# Nanobody variants against peptide deformylase

The starting design is a 118-residue nanobody that sits across a helix and neighbouring loops of peptide deformylase from Rhodobacterales. Every structure and every verdict on binding here comes from computation, with nothing measured in a laboratory.

Target sequence: MSVLPILKWPDPRLTETCVPIDEVTDDIRTLAADMLETMYAAPGRGLAAPQVGAMVRMFVMDVGWKEGKSDPLICINPMLQEVGEDRVSNDEGCLSIPGVRASVNRPAQVQMVWSSLEGARYVQSFDGFAAACAQHELDHLDGIVTFDHLDAATRAALEADYEAQQ

Starting design: QWQLVESGGGLVQAGGSLRLSCTASGFTSIINIAGWYRQTAGNEREWVAFINRGGDTRYADSVKGRFTISRDNAKNTVYLQMNSLKPEDTAVYYCAAMALEISLKFHWGQGTPVTVSS

The predicted pose of the binder on its target:
Amino acid sequence: MSVLPILKWPDPRLTETCVPIDEVTDDIRTLAADMLETMYAAPGRGLAAPQVGAMVRMFVMDVGWKEGKSDPLICINPMLQEVGEDRVSNDEGCLSIPGVRASVNRPAQVQMVWSSLEGARYVQSFDGFAAACAQHELDHLDGIVTFDHLDAATRAALEADYEAQQ
Amino acid sequence: QWQLVESGGGLVQAGGSLRLSCTASGFTSIINIAGWYRQTAGNEREWVAFINRGGDTRYADSVKGRFTISRDNAKNTVYLQMNSLKPEDTAVYYCAAMALEISLKFHWGQGTPVTVSS
């Protein structure tokens, strides 16, 4: 199996907190590979494990692949190590909420730490679209979706638009 | 050392068809994702189509309904059938493939030029 079904809002798993990965098993390696294939097939620039029904703390991302600048990441047990003071708003889409784009305000720069499939520790600073993407995928691991960043009126309008498309 | 070799490019009139081929040589692992990109002068490469190991396909909006990607696993070959060609399809076409057992990076072919005359 190479492409997994992507769960769609309001699936309750999208609002649940994922559990840490204690050991990178063959099942986790398979999931990581399947998540990358699923992300490319969607197509998307990021995908978190709960979006495919796996309630573990892993996400994948590749922000430049459509422009021929592929640099895929598989992030196990990711967390923010540092958060910049400047904030920026970006239009965000989500594979689990198709047809909806929302303006989301986030830190413009973050430093994230994670483990690789091989168990190595990585620390990387993100800015620009990559910072927005990494934080979006990290949010999924905490049960946070794009709607959770919006004021009540904006959320209500976008949820109504989404439901009308169903 | 494995390589991707494209063929099938050339000159064609608008409305015509071409079939591009990309063969992987020196390679025994499973290709998880294979596809095509294209590049016009002065621009970044642009994704055109992907096919996964299971045969599922995806296309950029600009080529949907006109281009078809396929693969022959026995020959380690990926094809791009380009129909109803437009002058805007003029570009150098690059094959790309990723084998996750080897690397998290796409491997690239050398490119094959396609020119669509009006």

Residues are numbered sequentially along each chain, without an antibody numbering scheme. The binder's Ile33, Phe50, Met98 and Phe106 gather around the target's helical Tyr40, while Asn32 hydrogen-bonds to target Glu37. The binder's framework also takes part: Tyr37, Glu44, Trp47 and Trp108 meet the target loop from Trp65 to Lys69.

## Variant 1

What does methionine in place of the binder's Arg53 do?

The modelled interface deteriorates sharply. Arg53, in CDR2, hydrogen-bonds to the backbone of target Met1, whereas the variant cannot be placed reliably on the target. Methionine keeps much of arginine's length but cannot donate that bond, which may explain the loss.

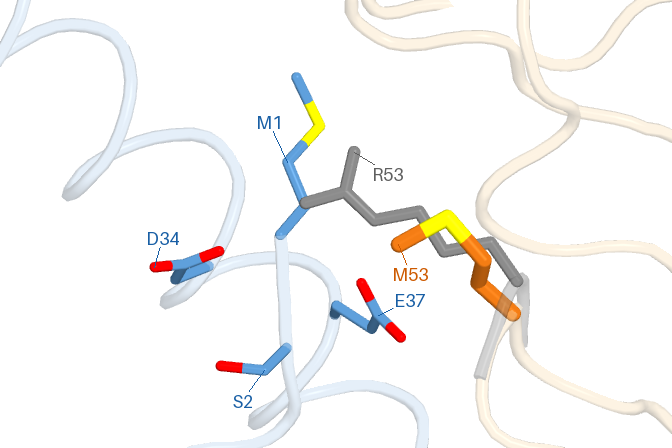
Methionine (orange) in place of Arg53 (gray), with target Met1, Ser2, Asp34 and Glu37 (blue). Each close-up shows one of several predicted models, with close polar atoms joined by dashes; the text goes by what most predictions agree on, which may be fewer bonds.

## Variant 2

How does the binder fare with valine in place of Met98, in CDR3?

Its modelled interface deteriorates badly. Met98 rests against target Tyr40, and with valine no dependable arrangement emerges. Both side chains are hydrophobic, but short, branched valine probably cannot reach the ring as flexible methionine does.

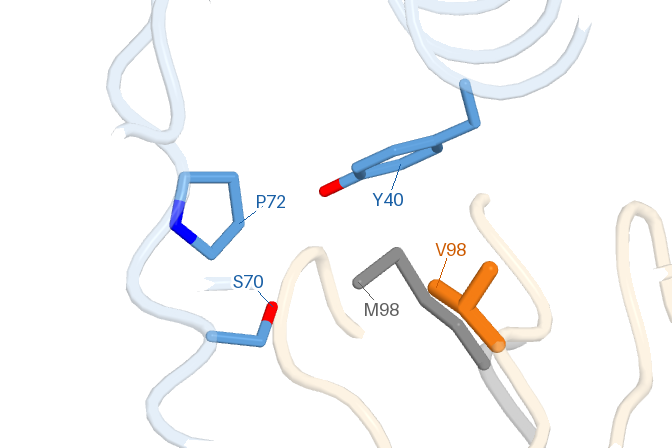
Valine in place of Met98, with target Tyr40, Ser70 and Pro72.

## Variant 3

What follows from tyrosine in place of the binder's Arg53?

The modelled interface deteriorates, though less than with methionine. The binder's placement is again uncertain. Tyrosine can donate a hydrogen bond, but its rigid ring may keep it from reaching the backbone of target Met1 as arginine does.

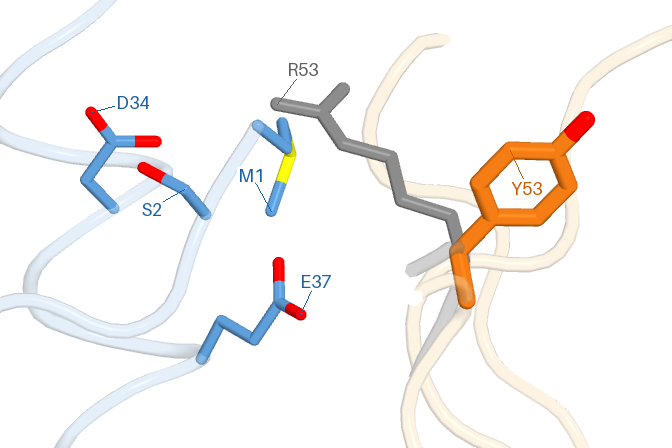
Tyrosine in place of Arg53, with target Met1, Ser2, Asp34 and Glu37.

## Variant 4

And what of asparagine in place of the binder's Arg53?

Here the modelled interface deteriorates steeply, leaving no trustworthy pose. Asparagine is polar but much shorter than arginine, so it plausibly gives up the bond to target Met1 without finding a substitute.

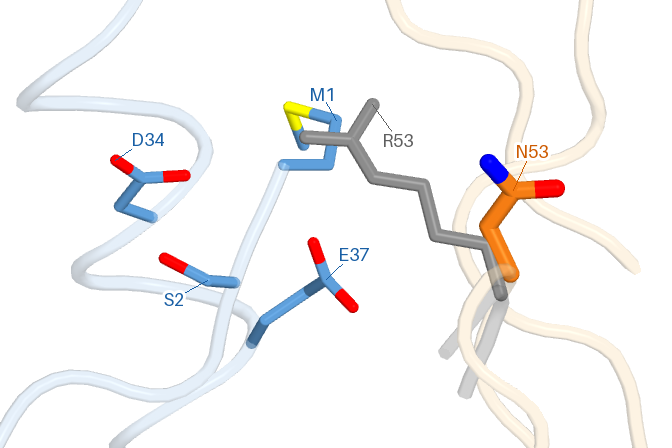
Asparagine in place of Arg53, with target Met1, Ser2, Asp34 and Glu37.

## Variant 5

What is the effect of asparagine in place of Asp56, in CDR2?

The modelled interface deteriorates greatly. Asp56 only grazes target Val3, yet the variant has no convincing placement. The swap removes a negative charge while nearly preserving shape, but so faint a contact does not explain the result.

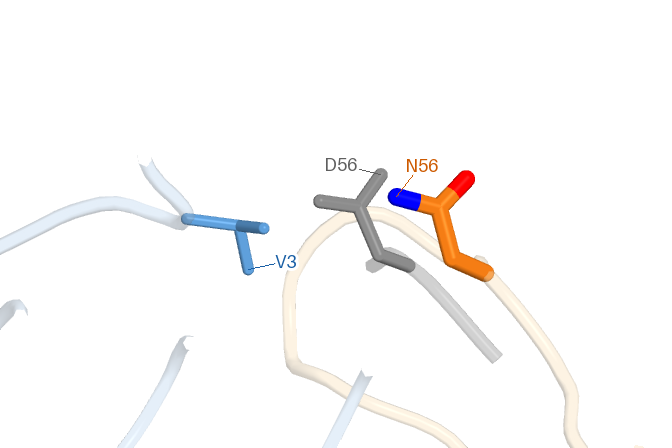
Asparagine in place of Asp56, with target Val3.

## Variant 6

What happens with tyrosine in place of Ile33, in CDR1?

The modelled interface deteriorates severely. Ile33 fits against Glu37 and Tyr40 on the target helix, where a bulky ring may lack room. The variant's pose is unresolved, and the starting design remains the best design so far.

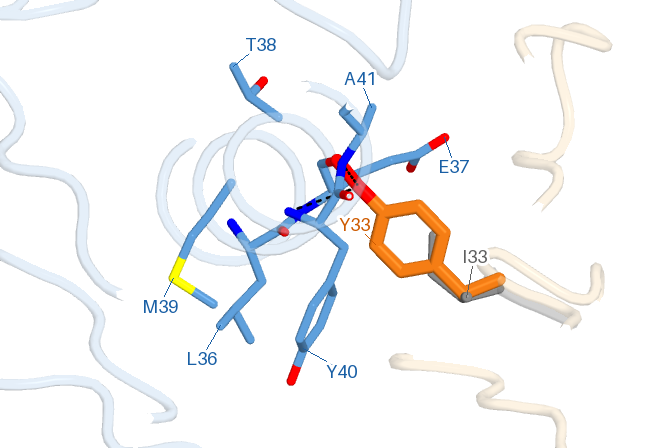
Tyrosine in place of Ile33, with the target stretch from Leu36 to Ala41.

## Variant 7

How does serine in place of Asn52, in CDR2, compare?

The modelled interface improves greatly. Asn52 only brushes target Val3, and serine is similarly light on target Ser2 and Val3. Elsewhere, binder Asp56 settles against Val3, while Ile33 loses contact with target Glu37. The smaller side chain may let CDR2 sit more comfortably, although its own contacts hardly explain the gain. Ser52 is carried forward.

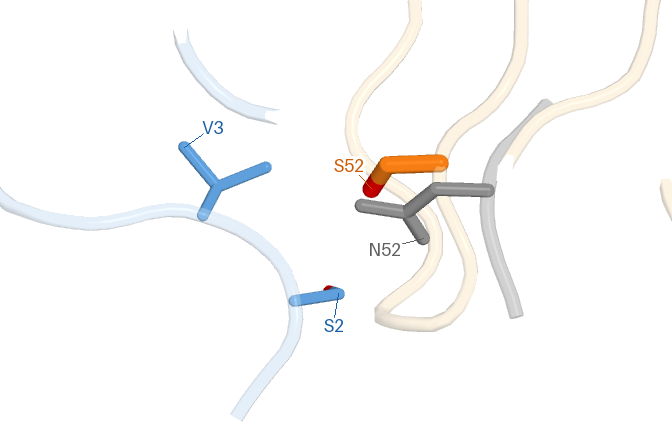
Serine in place of Asn52, with target Ser2 and Val3.

## Variant 8

With Ser52 present, what does phenylalanine in place of the binder's Ile33 do?

The modelled interface deteriorates sharply. Isoleucine lies against target Tyr40, while phenylalanine yields no reliable complex. Since tyrosine fares similarly, the likely difficulty is the bulk of the ring, with or without a hydroxyl.

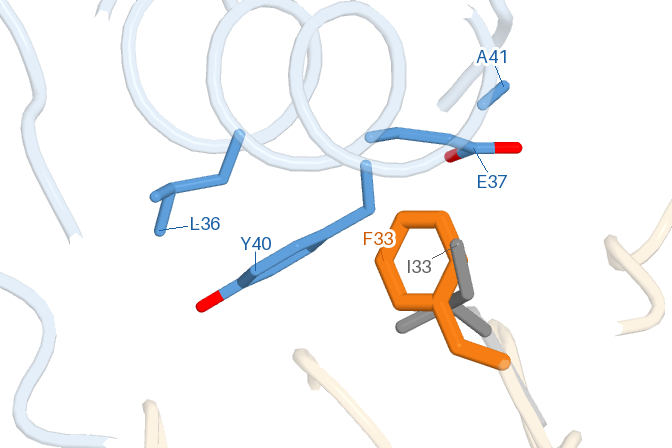
Phenylalanine in place of Ile33, with target Leu36, Glu37, Tyr40 and Ala41.

## Variant 9

What comes of leucine in place of Phe106, in CDR3?

The modelled interface deteriorates by a wide margin. Phe106 contacts target Tyr40 and Ser70, and with leucine the binder's position becomes doubtful. Leucine preserves the oily character, which suggests that the ring's reach or flat face matters here.

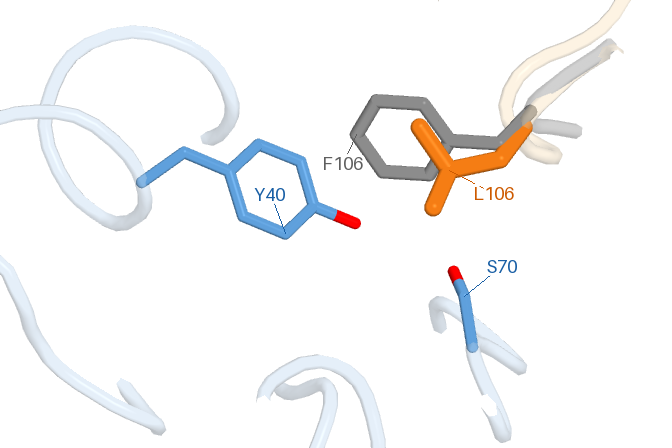
Leucine in place of Phe106, with the variant laid onto the earlier design's pose beside target Tyr40 and Ser70.

## Variant 10

How does the binder respond to serine in place of Arg53?

The modelled interface improves. In the best design so far, Arg53 leans on target Ser2. Serine instead hydrogen-bonds to target Glu37 through both its side chain and its backbone. A small hydroxyl-bearing residue seems to bring the loop close to the carboxylate, outweighing the lost packing between binder Asp56 and target Val3. Ser53 is kept alongside Ser52.

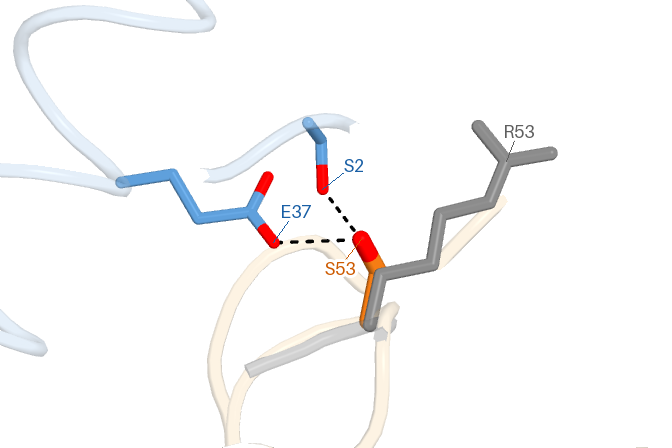
Serine in place of Arg53, with target Ser2 and Glu37.

## Variant 11

What does asparagine in place of the binder's new Ser53 bring?

The modelled interface deteriorates heavily. Serine's hydrogen bonds to target Glu37 give way to a glancing contact. Polarity alone appears insufficient: the larger amide may hold both side chain and backbone out of bonding position.

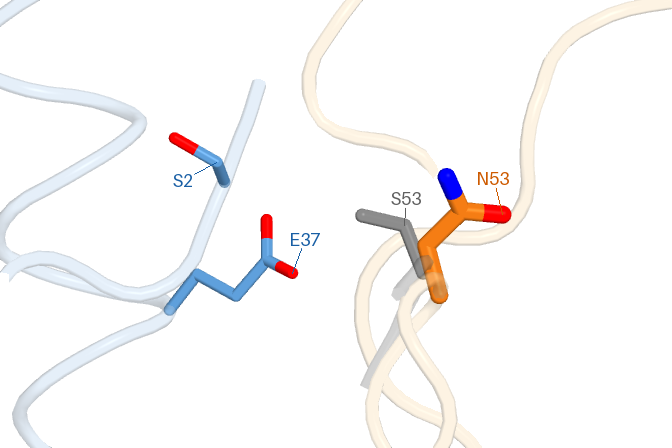
Asparagine in place of Ser53, with target Ser2 and Glu37.

## Variant 12

What about tyrosine in place of the binder's Ser53?

The modelled interface deteriorates drastically. Where serine bonds to target Glu37, tyrosine gives no credible pose. Both carry a hydroxyl, but tyrosine's lies much farther from the backbone, probably too far to reproduce serine's geometry.

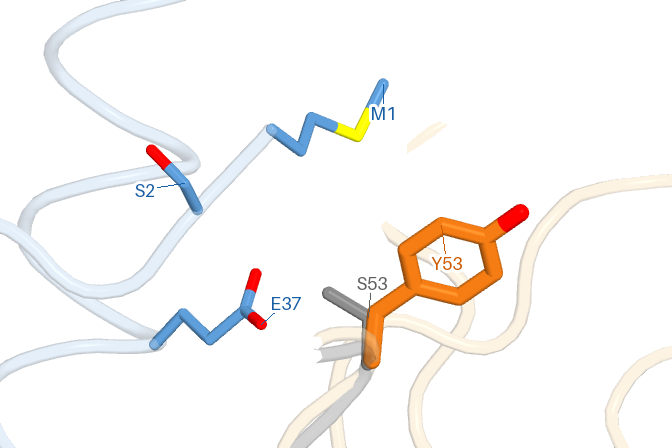
Tyrosine in place of Ser53, with target Met1, Ser2 and Glu37.

## Variant 13

What results from serine in place of Arg58, in CDR2?

The modelled interface improves by a wide margin. In the best design so far, Arg58 hydrogen-bonds to the backbone of target Ala41 and Ala42 and lies against those residues and Pro43. Serine stays against Ala41 and bonds to the backbone of target Tyr40 instead. Binder Asp56 also regains target Val3, and binder Leu104 picks up target Pro72.

The shorter side chain may allow closer seating against the helix, with benefits beyond the swap itself. Ser58 joins Ser52 and Ser53.

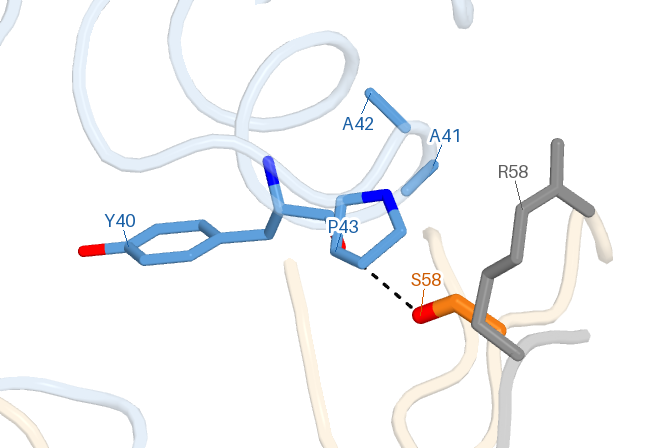
Serine in place of Arg58, with target Tyr40, Ala41, Ala42 and Pro43.

## Variant 14

How does asparagine in place of the binder's Ile33 turn out?

The modelled interface deteriorates strongly. Asparagine keeps contact with target Tyr40 and adds a hydrogen bond to it, but the binder shifts. Its Trp47 gains contact with target Glu67 and Gly68, and its Phe50 with target Ser70. Meanwhile, binder Asn32 loses its bond and packing with target Glu37, and binder Tyr37 loses its bond to the backbone of target Trp65. The new contacts apparently do not repay the disturbance.

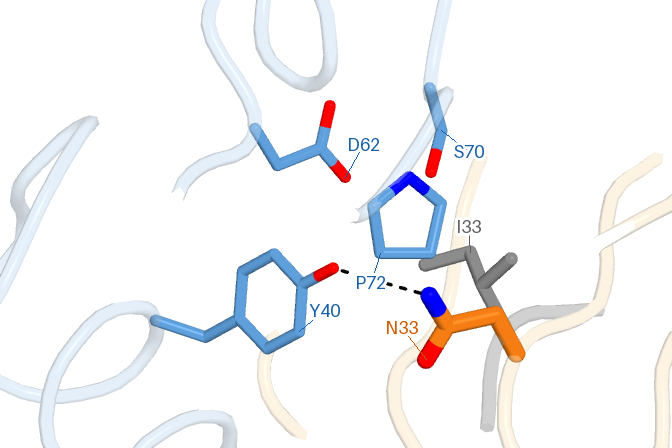
Asparagine in place of Ile33, with the old binder laid onto the new pose beside target Tyr40, Asp62, Ser70 and Pro72.

## Variant 15

What changes with tyrosine in place of the binder's Met98?

The modelled interface deteriorates badly. Tyrosine still meets target Tyr40, and binder Ile33 regains target Glu37. However, binder Asn32 no longer packs against Glu37, and Ser58 loses its hold on target Tyr40 and Ala41. The rigid ring may pry other parts of the binder away from the helix, so methionine looks the better fit.

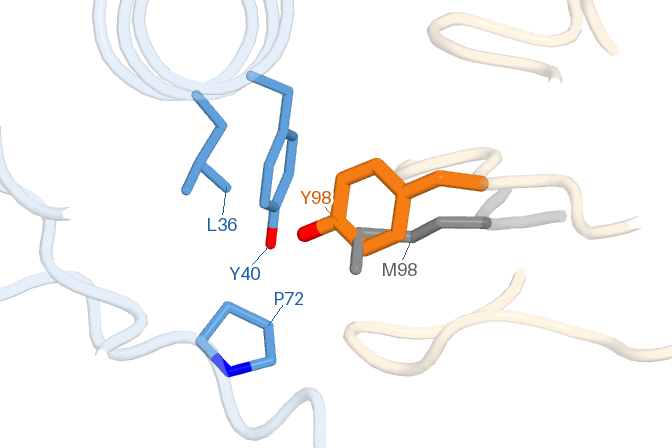
Tyrosine in place of Met98, with target Leu36, Tyr40 and Pro72.

## Variant 16

What is the outcome of phenylalanine in place of Leu100, in CDR3?

The modelled interface is essentially unchanged. Leucine touches target Ala33 and Leu36, and phenylalanine keeps both while reaching Glu37. Binder Leu104 trades target Pro72 for Leu36. This patch seems to accept either hydrophobic side chain, and Leu100 stays.

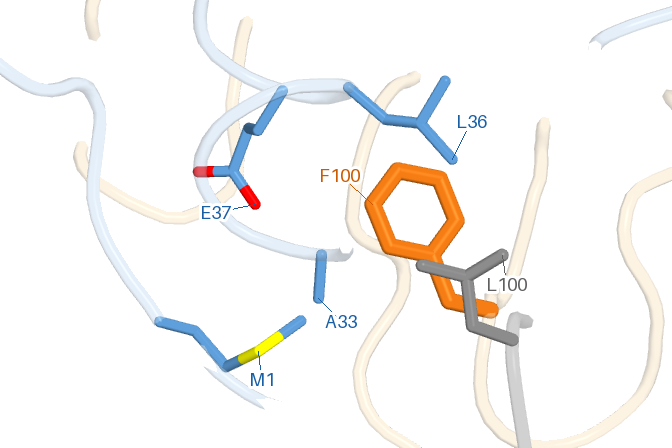
Phenylalanine in place of Leu100, with target Met1, Ala33, Leu36 and Glu37.

## What this target wants from a binder

The best design overall is variant 13, with serine in place of Asn52, Arg53 and Arg58. Its interface is confidently predicted and, as modelled, greatly improves on the starting design's.

Final design: QWQLVESGGGLVQAGGSLRLSCTASGFTSIINIAGWYRQTAGNEREWVAFISSGGDTSYADSVKGRFTISRDNAKNTVYLQMNSLKPEDTAVYYCAAMALEISLKFHWGQGTPVTVSS

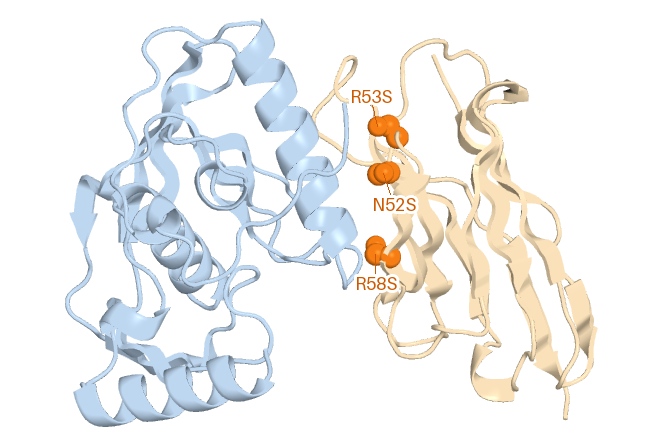
The whole final complex, with the target pale blue, the binder pale orange and the side chains that differ from the start as orange spheres.

The predictions favor a closely fitted hydrophobic cluster around target Tyr40, formed by the binder's Ile33, Phe50, Met98 and Phe106. They prefer a compact aliphatic side chain at 33, a long flexible one at 98 and an aromatic ring at 106. Binder position 100 is more tolerant, taking leucine or phenylalanine.

In CDR2, they favor small polar side chains. In the final model, Ser52 rests against target Glu37, Ser53 hydrogen-bonds to it, and Ser58 bonds to the backbone of target Tyr40. Aspartate is preferred at binder position 56, beside target Val3.

Binder Asn32 also bonds to target Glu37, while framework Tyr37 and Trp47 hold the loop around target Trp65, and Glu44 forms a salt bridge with target Lys69. No variant tests alternatives at these positions.

The predictions argue against aromatic rings or asparagine at binder positions 33 and 53, methionine at 53, asparagine at 56, valine or tyrosine at 98, and leucine at 106. They favor a side chain that suits the seating of the whole binder over one that adds a local bond at its neighbours' expense.